# Fitting an antibody Fv to a YlxR domain surface

A surface that mixes acidic, basic and nonpolar groups poses a chemical dilemma. Covering nonpolar atoms is favorable, but burying a charge beside them is costly unless the binder supplies a partner for it. An antibody Fv faces this problem on a YlxR domain-containing protein from Actinomycetes.

Target sequence: MRTCVGCRQCRPAAELVRLVADTGVNPPVVVIDHRKTMSGRGAWLHPDPECLGLAVQRKAFVRAFRIGGLTVDSDLLMREIESVATQRGRHKPATEEQVAEDMSTP

Starting Fv: VH: QVQLVQSGAEVKKPGSSVKVSCKASGYTFDRSAISWVRQAPGQGLEWIGGINIYFGTVNYNAKFQGRVTITVDKSTTTAYMELSSLRSEDTAVYFCARYSKYILSGPMAVWGQGTTVTVSS VL: DIQMTQSPSSLSASVGDRVTITCKASQSVVYLLAWYQQKPGKAPKFLIYAASHLHSGVPDRFSGSGSGTDFTLTISSLQPEDFATYFCQQTLQLPSTFGQGTKLEIK

All structures and effects described here come from structure prediction, with no binding measured. Numbering is sequential along each chain, rather than by an antibody scheme. Binder residues are labeled VH or VL, and unlabeled residues belong to the target. Each variant is built on and compared with the baseline, the best design up to that point.

## 1. VL L32H/H55Q

The starting Fv has no reliably predicted binding mode, so VL L32 in CDR-L1 and VL H55 in CDR-L2 have no assignable partners. Changing them to histidine and glutamine is predicted to be deleterious. The variant cannot be placed reliably either, so contacts offer no explanation.

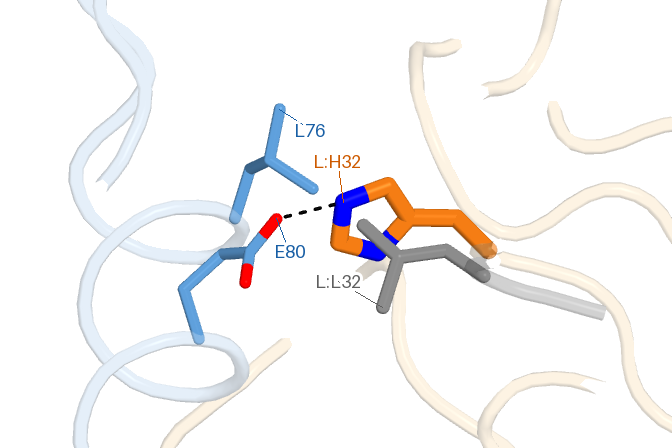
VL L32H near target L76 and E80, with the old binder laid onto the new pose, the old side chain gray, the new one orange and target residues blue. Here and below, any dashes link polar atoms that lie close in one sampled model; some don't hold up in repeat predictions, and the text doesn't count them.

## 2. VH S100R and VL Y31W

VH S100 in CDR-H3 becomes arginine and VL Y31 in CDR-L1 becomes tryptophan; neither old residue has defined contacts. Predicted binding is much stronger, and this variant becomes the baseline.

The Fv now takes a definite position. VH R100 forms salt bridges with target D48 and E50. VL W31 hydrogen-bonds to the P49 backbone and lies against P49, L52, G53, S74 and M78. Charge pairing and nonpolar burial plausibly anchor the complex together, though this variant cannot separate their shares.

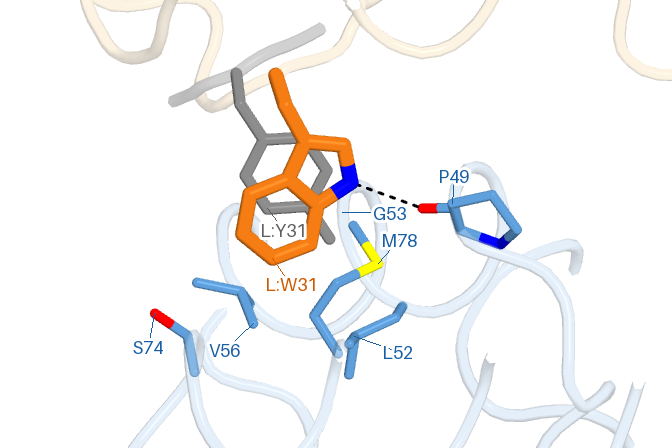
VL Y31W with target P49, L52, G53, V56, S74 and M78.

## 3. VL L32I

VL L32 rests against E50, G53 and L54 on a target helix. Swapping it for its isomer, isoleucine, is expected to reduce affinity. The Fv shifts, and both VL I32 and VH I103 lose touch with L54. Branching closer to the backbone probably fits this helix less well.

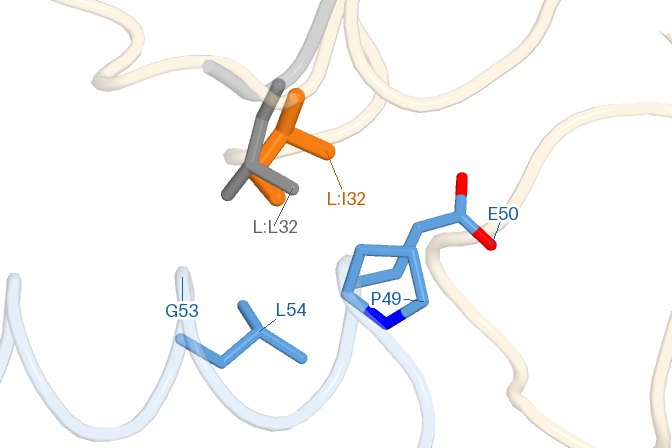
VL L32I with target P49, E50, G53 and L54.

## 4. VL A50Y/S56N

In CDR-L2, VL A50 sits against target P49, while VL S56 has no persistent partner. With tyrosine and asparagine in their places, predicted binding is far weaker. No dependable binding mode remains. A ring may be too large for the space that alanine fills, although the asparagine could also contribute.

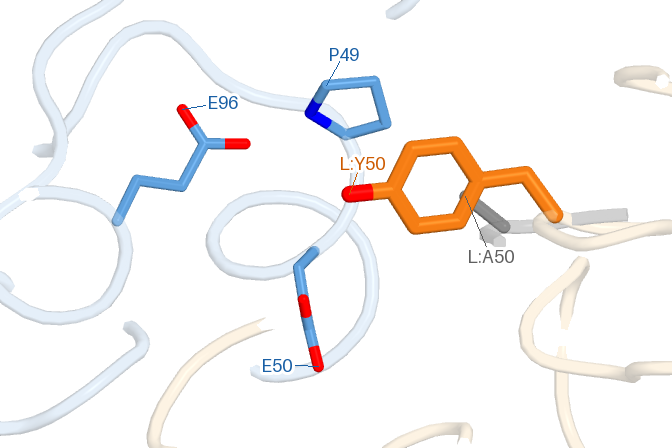
VL A50Y with target P49, E50 and E96.

## 5. VH R100H and VL H53Q

VH R100 pairs with D48 and E50, and VL H53 in CDR-L2 touches P49 and hydrogen-bonds to E82. Substituting histidine and glutamine, respectively, is predicted to be deleterious.

VL Q53 preserves the old contacts, but VH H100 offers only a hydrogen bond to E50. The likelier cause is therefore the short, mostly neutral histidine, a poor substitute for arginine beside carboxylates.

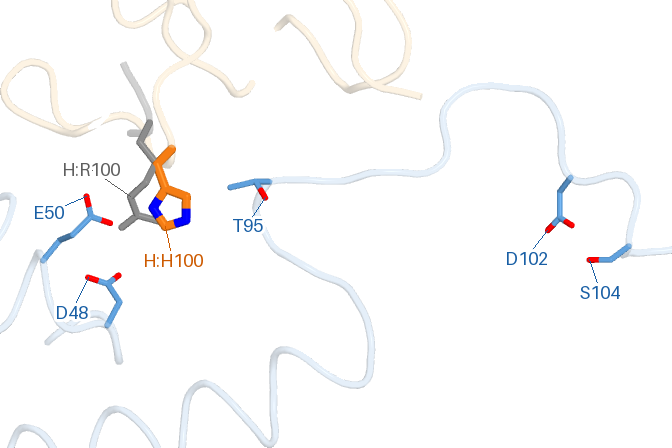
VH R100H with target residues including D48 and E50.

## 6. VH K101T and VL L92Q

VH K101 in CDR-H3 lies along D48 and forms a salt bridge with it, while VL L92 in CDR-L3 contacts Q57. Changing them to threonine and glutamine is expected to reduce affinity. VL Q92 adds a hydrogen bond to Q57, but VH T101 loses hold of the target. The new bond apparently does not repay that loss.

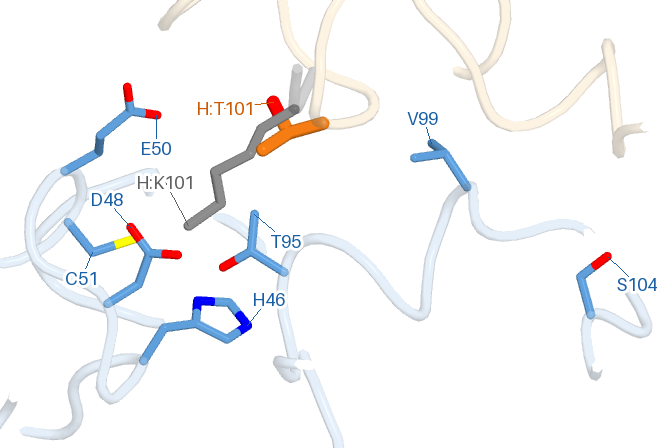
VH K101T with target residues including H46, D48 and E50.

## 7. VH A109R

VH A109 in CDR-H3 makes no lasting contact with the target. With arginine here, predicted binding is weaker. VH R109 forms a salt bridge with E50, but VH R100 loses its own bridge to that residue and VH I103 leaves L54. The added cation seems to compete for an acid that already has a partner.

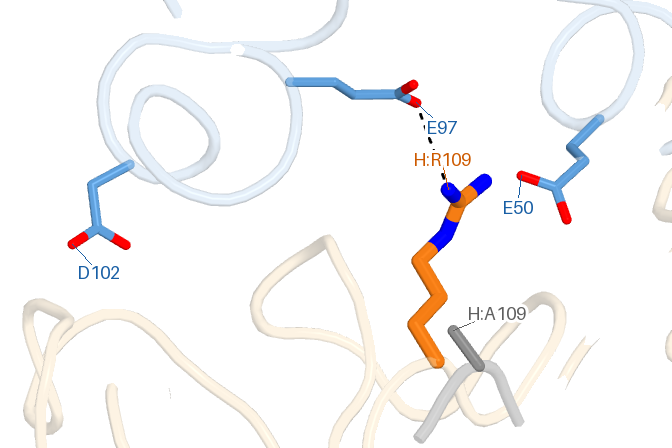
VH A109R with target E50, E97 and D102.

## 8. VH R31D

VH R31 in CDR-H1 lies close to another positive charge, target R11. Reversing its charge with aspartate is expected to enhance affinity, and the mutation joins the baseline. In the adjusted pose VH D31 has no stable partner, so the gain probably comes from relieving repulsion.

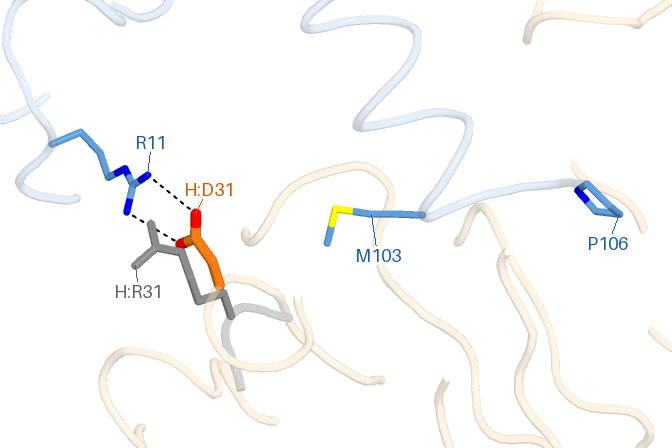
VH R31D with target R11, M103 and P106.

## 9. VH K101R

In the new baseline, VH K101 leans against D48. Exchanging it for arginine is predicted to be neutral, so lysine stays. VH R101 keeps the contact and adds a salt bridge to D48. Either long cation appears adequate, perhaps because shedding water costs about what the ion pair returns.

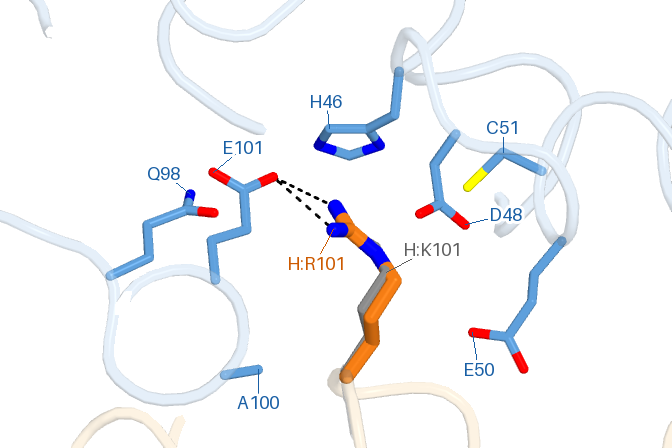
VH K101R with target residues including H46, D48 and E50.

## 10. VH D31T and VL S56T

Threonine replaces both VH D31, which has no regular partner, and VL S56, which grazes T105. Predicted binding is essentially unchanged, and the baseline stands. Neither threonine engages the target consistently. This supports the inference that removing arginine matters more at VH position 31 than supplying an acid.

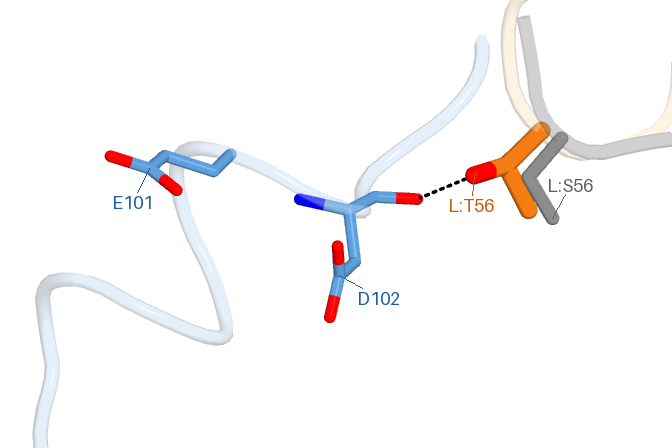
VL S56T with target E101 and D102.

## 11. VH S32G/V110T

VH S32 in CDR-H1 has no sustained target contact, and VH V110 in CDR-H3 only brushes T105. Mutating them to glycine and threonine is predicted to be deleterious. Neither new residue holds the target, and VH K101 even gains a salt bridge to D48. The contacts do not explain this result.

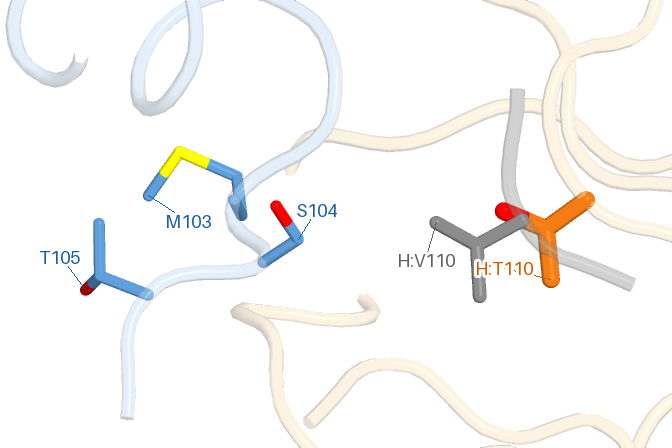
VH V110T with target M103, S104 and T105.

## 12. VH R100S and VL S56G

VH R100, the partner of D48 and E50, reverts to serine, while VL S56, lightly touching T105, becomes glycine. The pair is expected to reduce affinity sharply.

VH S100 makes no lasting contact, VH K101 leaves D48, and VL G56 merely skims V99. New hydrogen bonds to E50 from VL T91 and the VL A50 backbone do not compensate. The lost salt bridges are the most plausible cause.

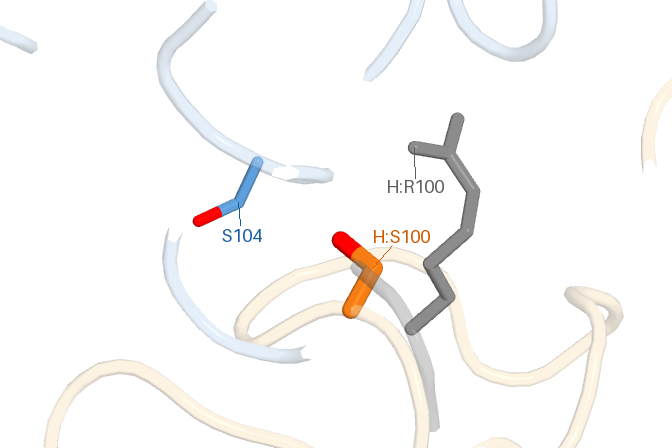
VH R100S with target S104, the old binder laid onto the new pose.

## 13. VH Y102F and VL L32F

VH Y102 in CDR-H3 lies against Q9 and R11, hydrogen-bonds to R11 and H46, and bonds to Q9 through its backbone. VL L32 covers E50, G53 and L54. With phenylalanine at both positions, predicted binding is much weaker.

VH F102 retains only its packing against Q9, VL F32 loses E50, and VL L92 parts from Q57. Both the missing hydroxyl and the added bulk against the helix may be responsible.

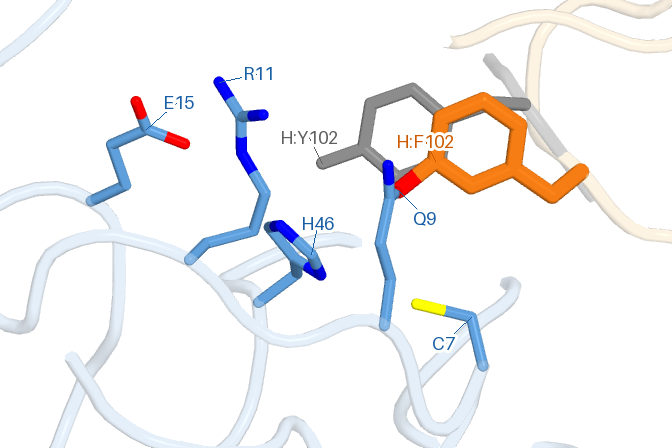
VH Y102F with target C7, Q9, R11, E15 and H46.

## 14. VH P107S and VL H53Y

VH P107 in CDR-H3 rests on E50, while VL H53 touches P49 and hydrogen-bonds to E82. Introducing serine and tyrosine is predicted to be deleterious.

Yet VH S107 hydrogen-bonds to E50, and VL Y53 keeps the old contacts while reaching M78. The contacts leave the loss unexplained; one possibility is that proline helps hold the loop in shape.

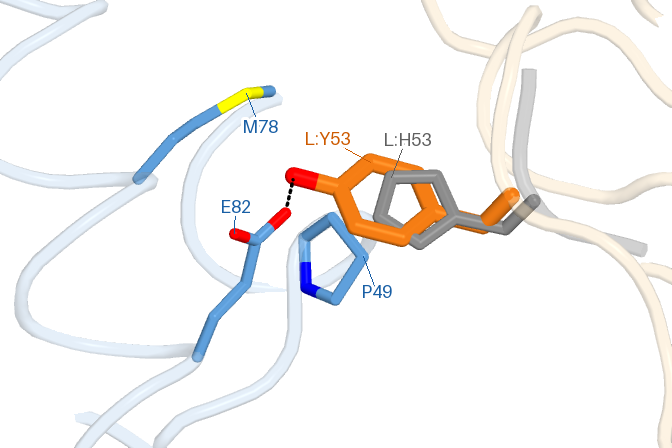
VL H53Y with target P49, M78 and E82.

## 15. VH K101R and VL W31F

VH K101, beside D48, becomes arginine. Phenylalanine replaces VL W31, which bonds to the P49 backbone and covers L52, G53, S74 and M78. Together they are expected to reduce affinity greatly.

VH R101 forms a salt bridge with D48, but VL F31 loses the hydrogen bond and the S74 contact, and VH R100 loses its bridge to E50. Since VH K101R alone is predicted to be neutral, the likely culprit is phenylalanine, which lacks the indole's breadth and NH donor.

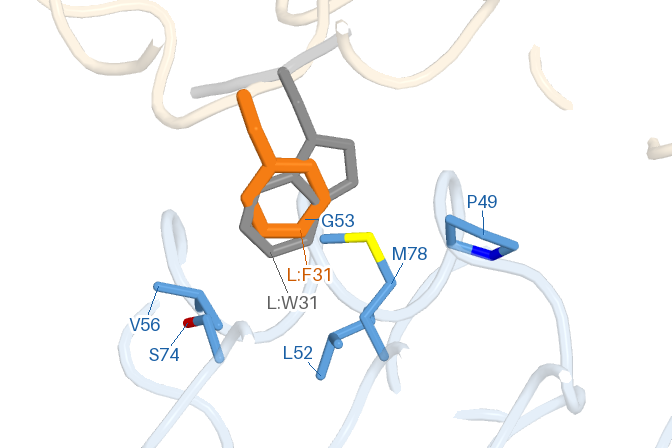
VL W31F with target P49, L52, G53, V56, S74 and M78.

## 16. VH P107R and VL H55Q

VH P107 contacts E50, and VL H55 contacts T105. Changing them to arginine and glutamine is predicted to be strongly deleterious.

VH R107 takes over the salt bridge to E50 from VH R100, while VL Q55 bonds to the backbone of target D102. This resembles the competition in variant 7, although the loss of proline or the VL mutation may also matter.

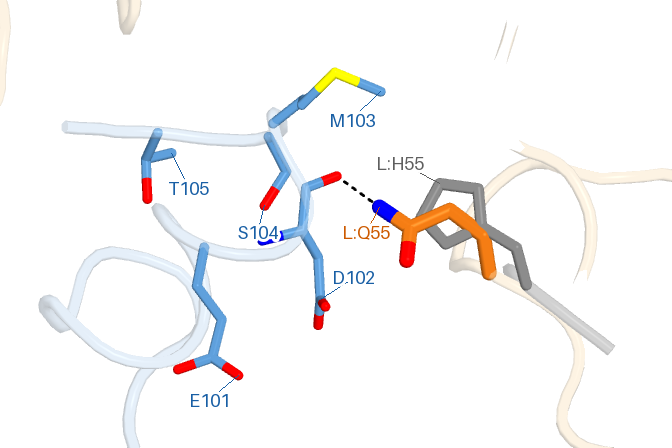
VL H55Q with target E101, D102, M103, S104 and T105.

## 17. VH F55Y/I103F

VH F55 in CDR-H2 lies against Q9, and VH I103 in CDR-H3 touches C7, E50 and L54. Substituting tyrosine and phenylalanine is predicted to be beneficial, and both enter the baseline.

VH Y55 keeps Q9 and adds hydrogen bonds to the backbones of R8 and C10. VH F103 meets the same partners as isoleucine, and VL Y49 gains contact with E50. The new hydroxyl and fuller packing could each contribute.

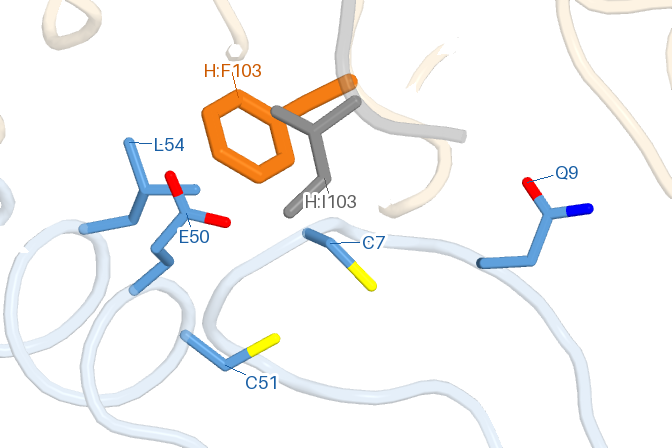
VH I103F with target C7, Q9, E50, C51 and L54.

## 18. VH K101H/A109Y

VH K101 rests against D48, whereas VH A109 has no consistent partner. With histidine and tyrosine in their places, predicted binding is far weaker.

Both rings make only glancing contacts. As the Fv shifts, VH R100 loses its bridge to E50, VH F103 leaves E50, and VH Y55 loses its bond to R8. The mutations probably unsettle the seating of CDR-H3.

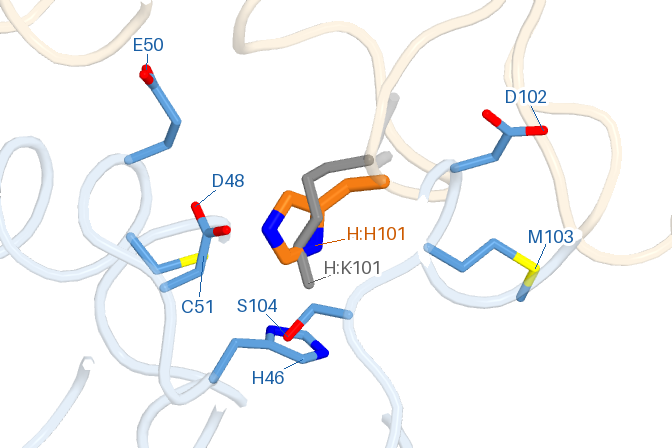
VH K101H with target residues including D48, E50 and M103.

## The resulting design and its interface

The best design is variant 17, which carries VH R31D/F55Y/S100R/I103F and VL Y31W. Its interface is modeled with confidence, and its predicted binding is much stronger than that of the start.

Final Fv: VH: QVQLVQSGAEVKKPGSSVKVSCKASGYTFDDSAISWVRQAPGQGLEWIGGINIYYGTVNYNAKFQGRVTITVDKSTTTAYMELSSLRSEDTAVYFCARYRKYFLSGPMAVWGQGTTVTVSS VL: DIQMTQSPSSLSASVGDRVTITCKASQSVVWLLAWYQQKPGKAPKFLIYAASHLHSGVPDRFSGSGSGTDFTLTISSLQPEDFATYFCQQTLQLPSTFGQGTKLEIK

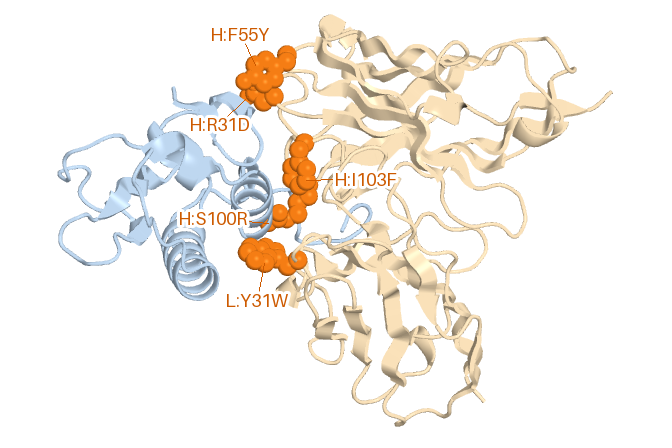
The final complex, with the target pale blue, the binder pale orange and side chains that differ from the start as orange spheres.

At the acidic pair D48 and E50, the predictions favor VH R100, supported by lysine or arginine at VH position 101. On the neighboring helical surface they favor VL W31, a broad ring that also donates a hydrogen bond, and leucine at VL position 32. Toward the target segment from C7 to R11, they favor the aromatic residues VH Y55, VH Y102 and VH F103. These aromatics, like the small VL A50 and the rigid VH P107, are supported only by paired mutations.

The predictions disfavor arginine at VH position 31, opposite R11. Aspartate forms a salt bridge there in the final model, though threonine appears to serve equally on the earlier baseline. They also argue against extra CDR-H3 arginines that compete for E50: every variant that loses the bridge between VH R100 and E50 has weaker predicted binding, whatever contacts it gains.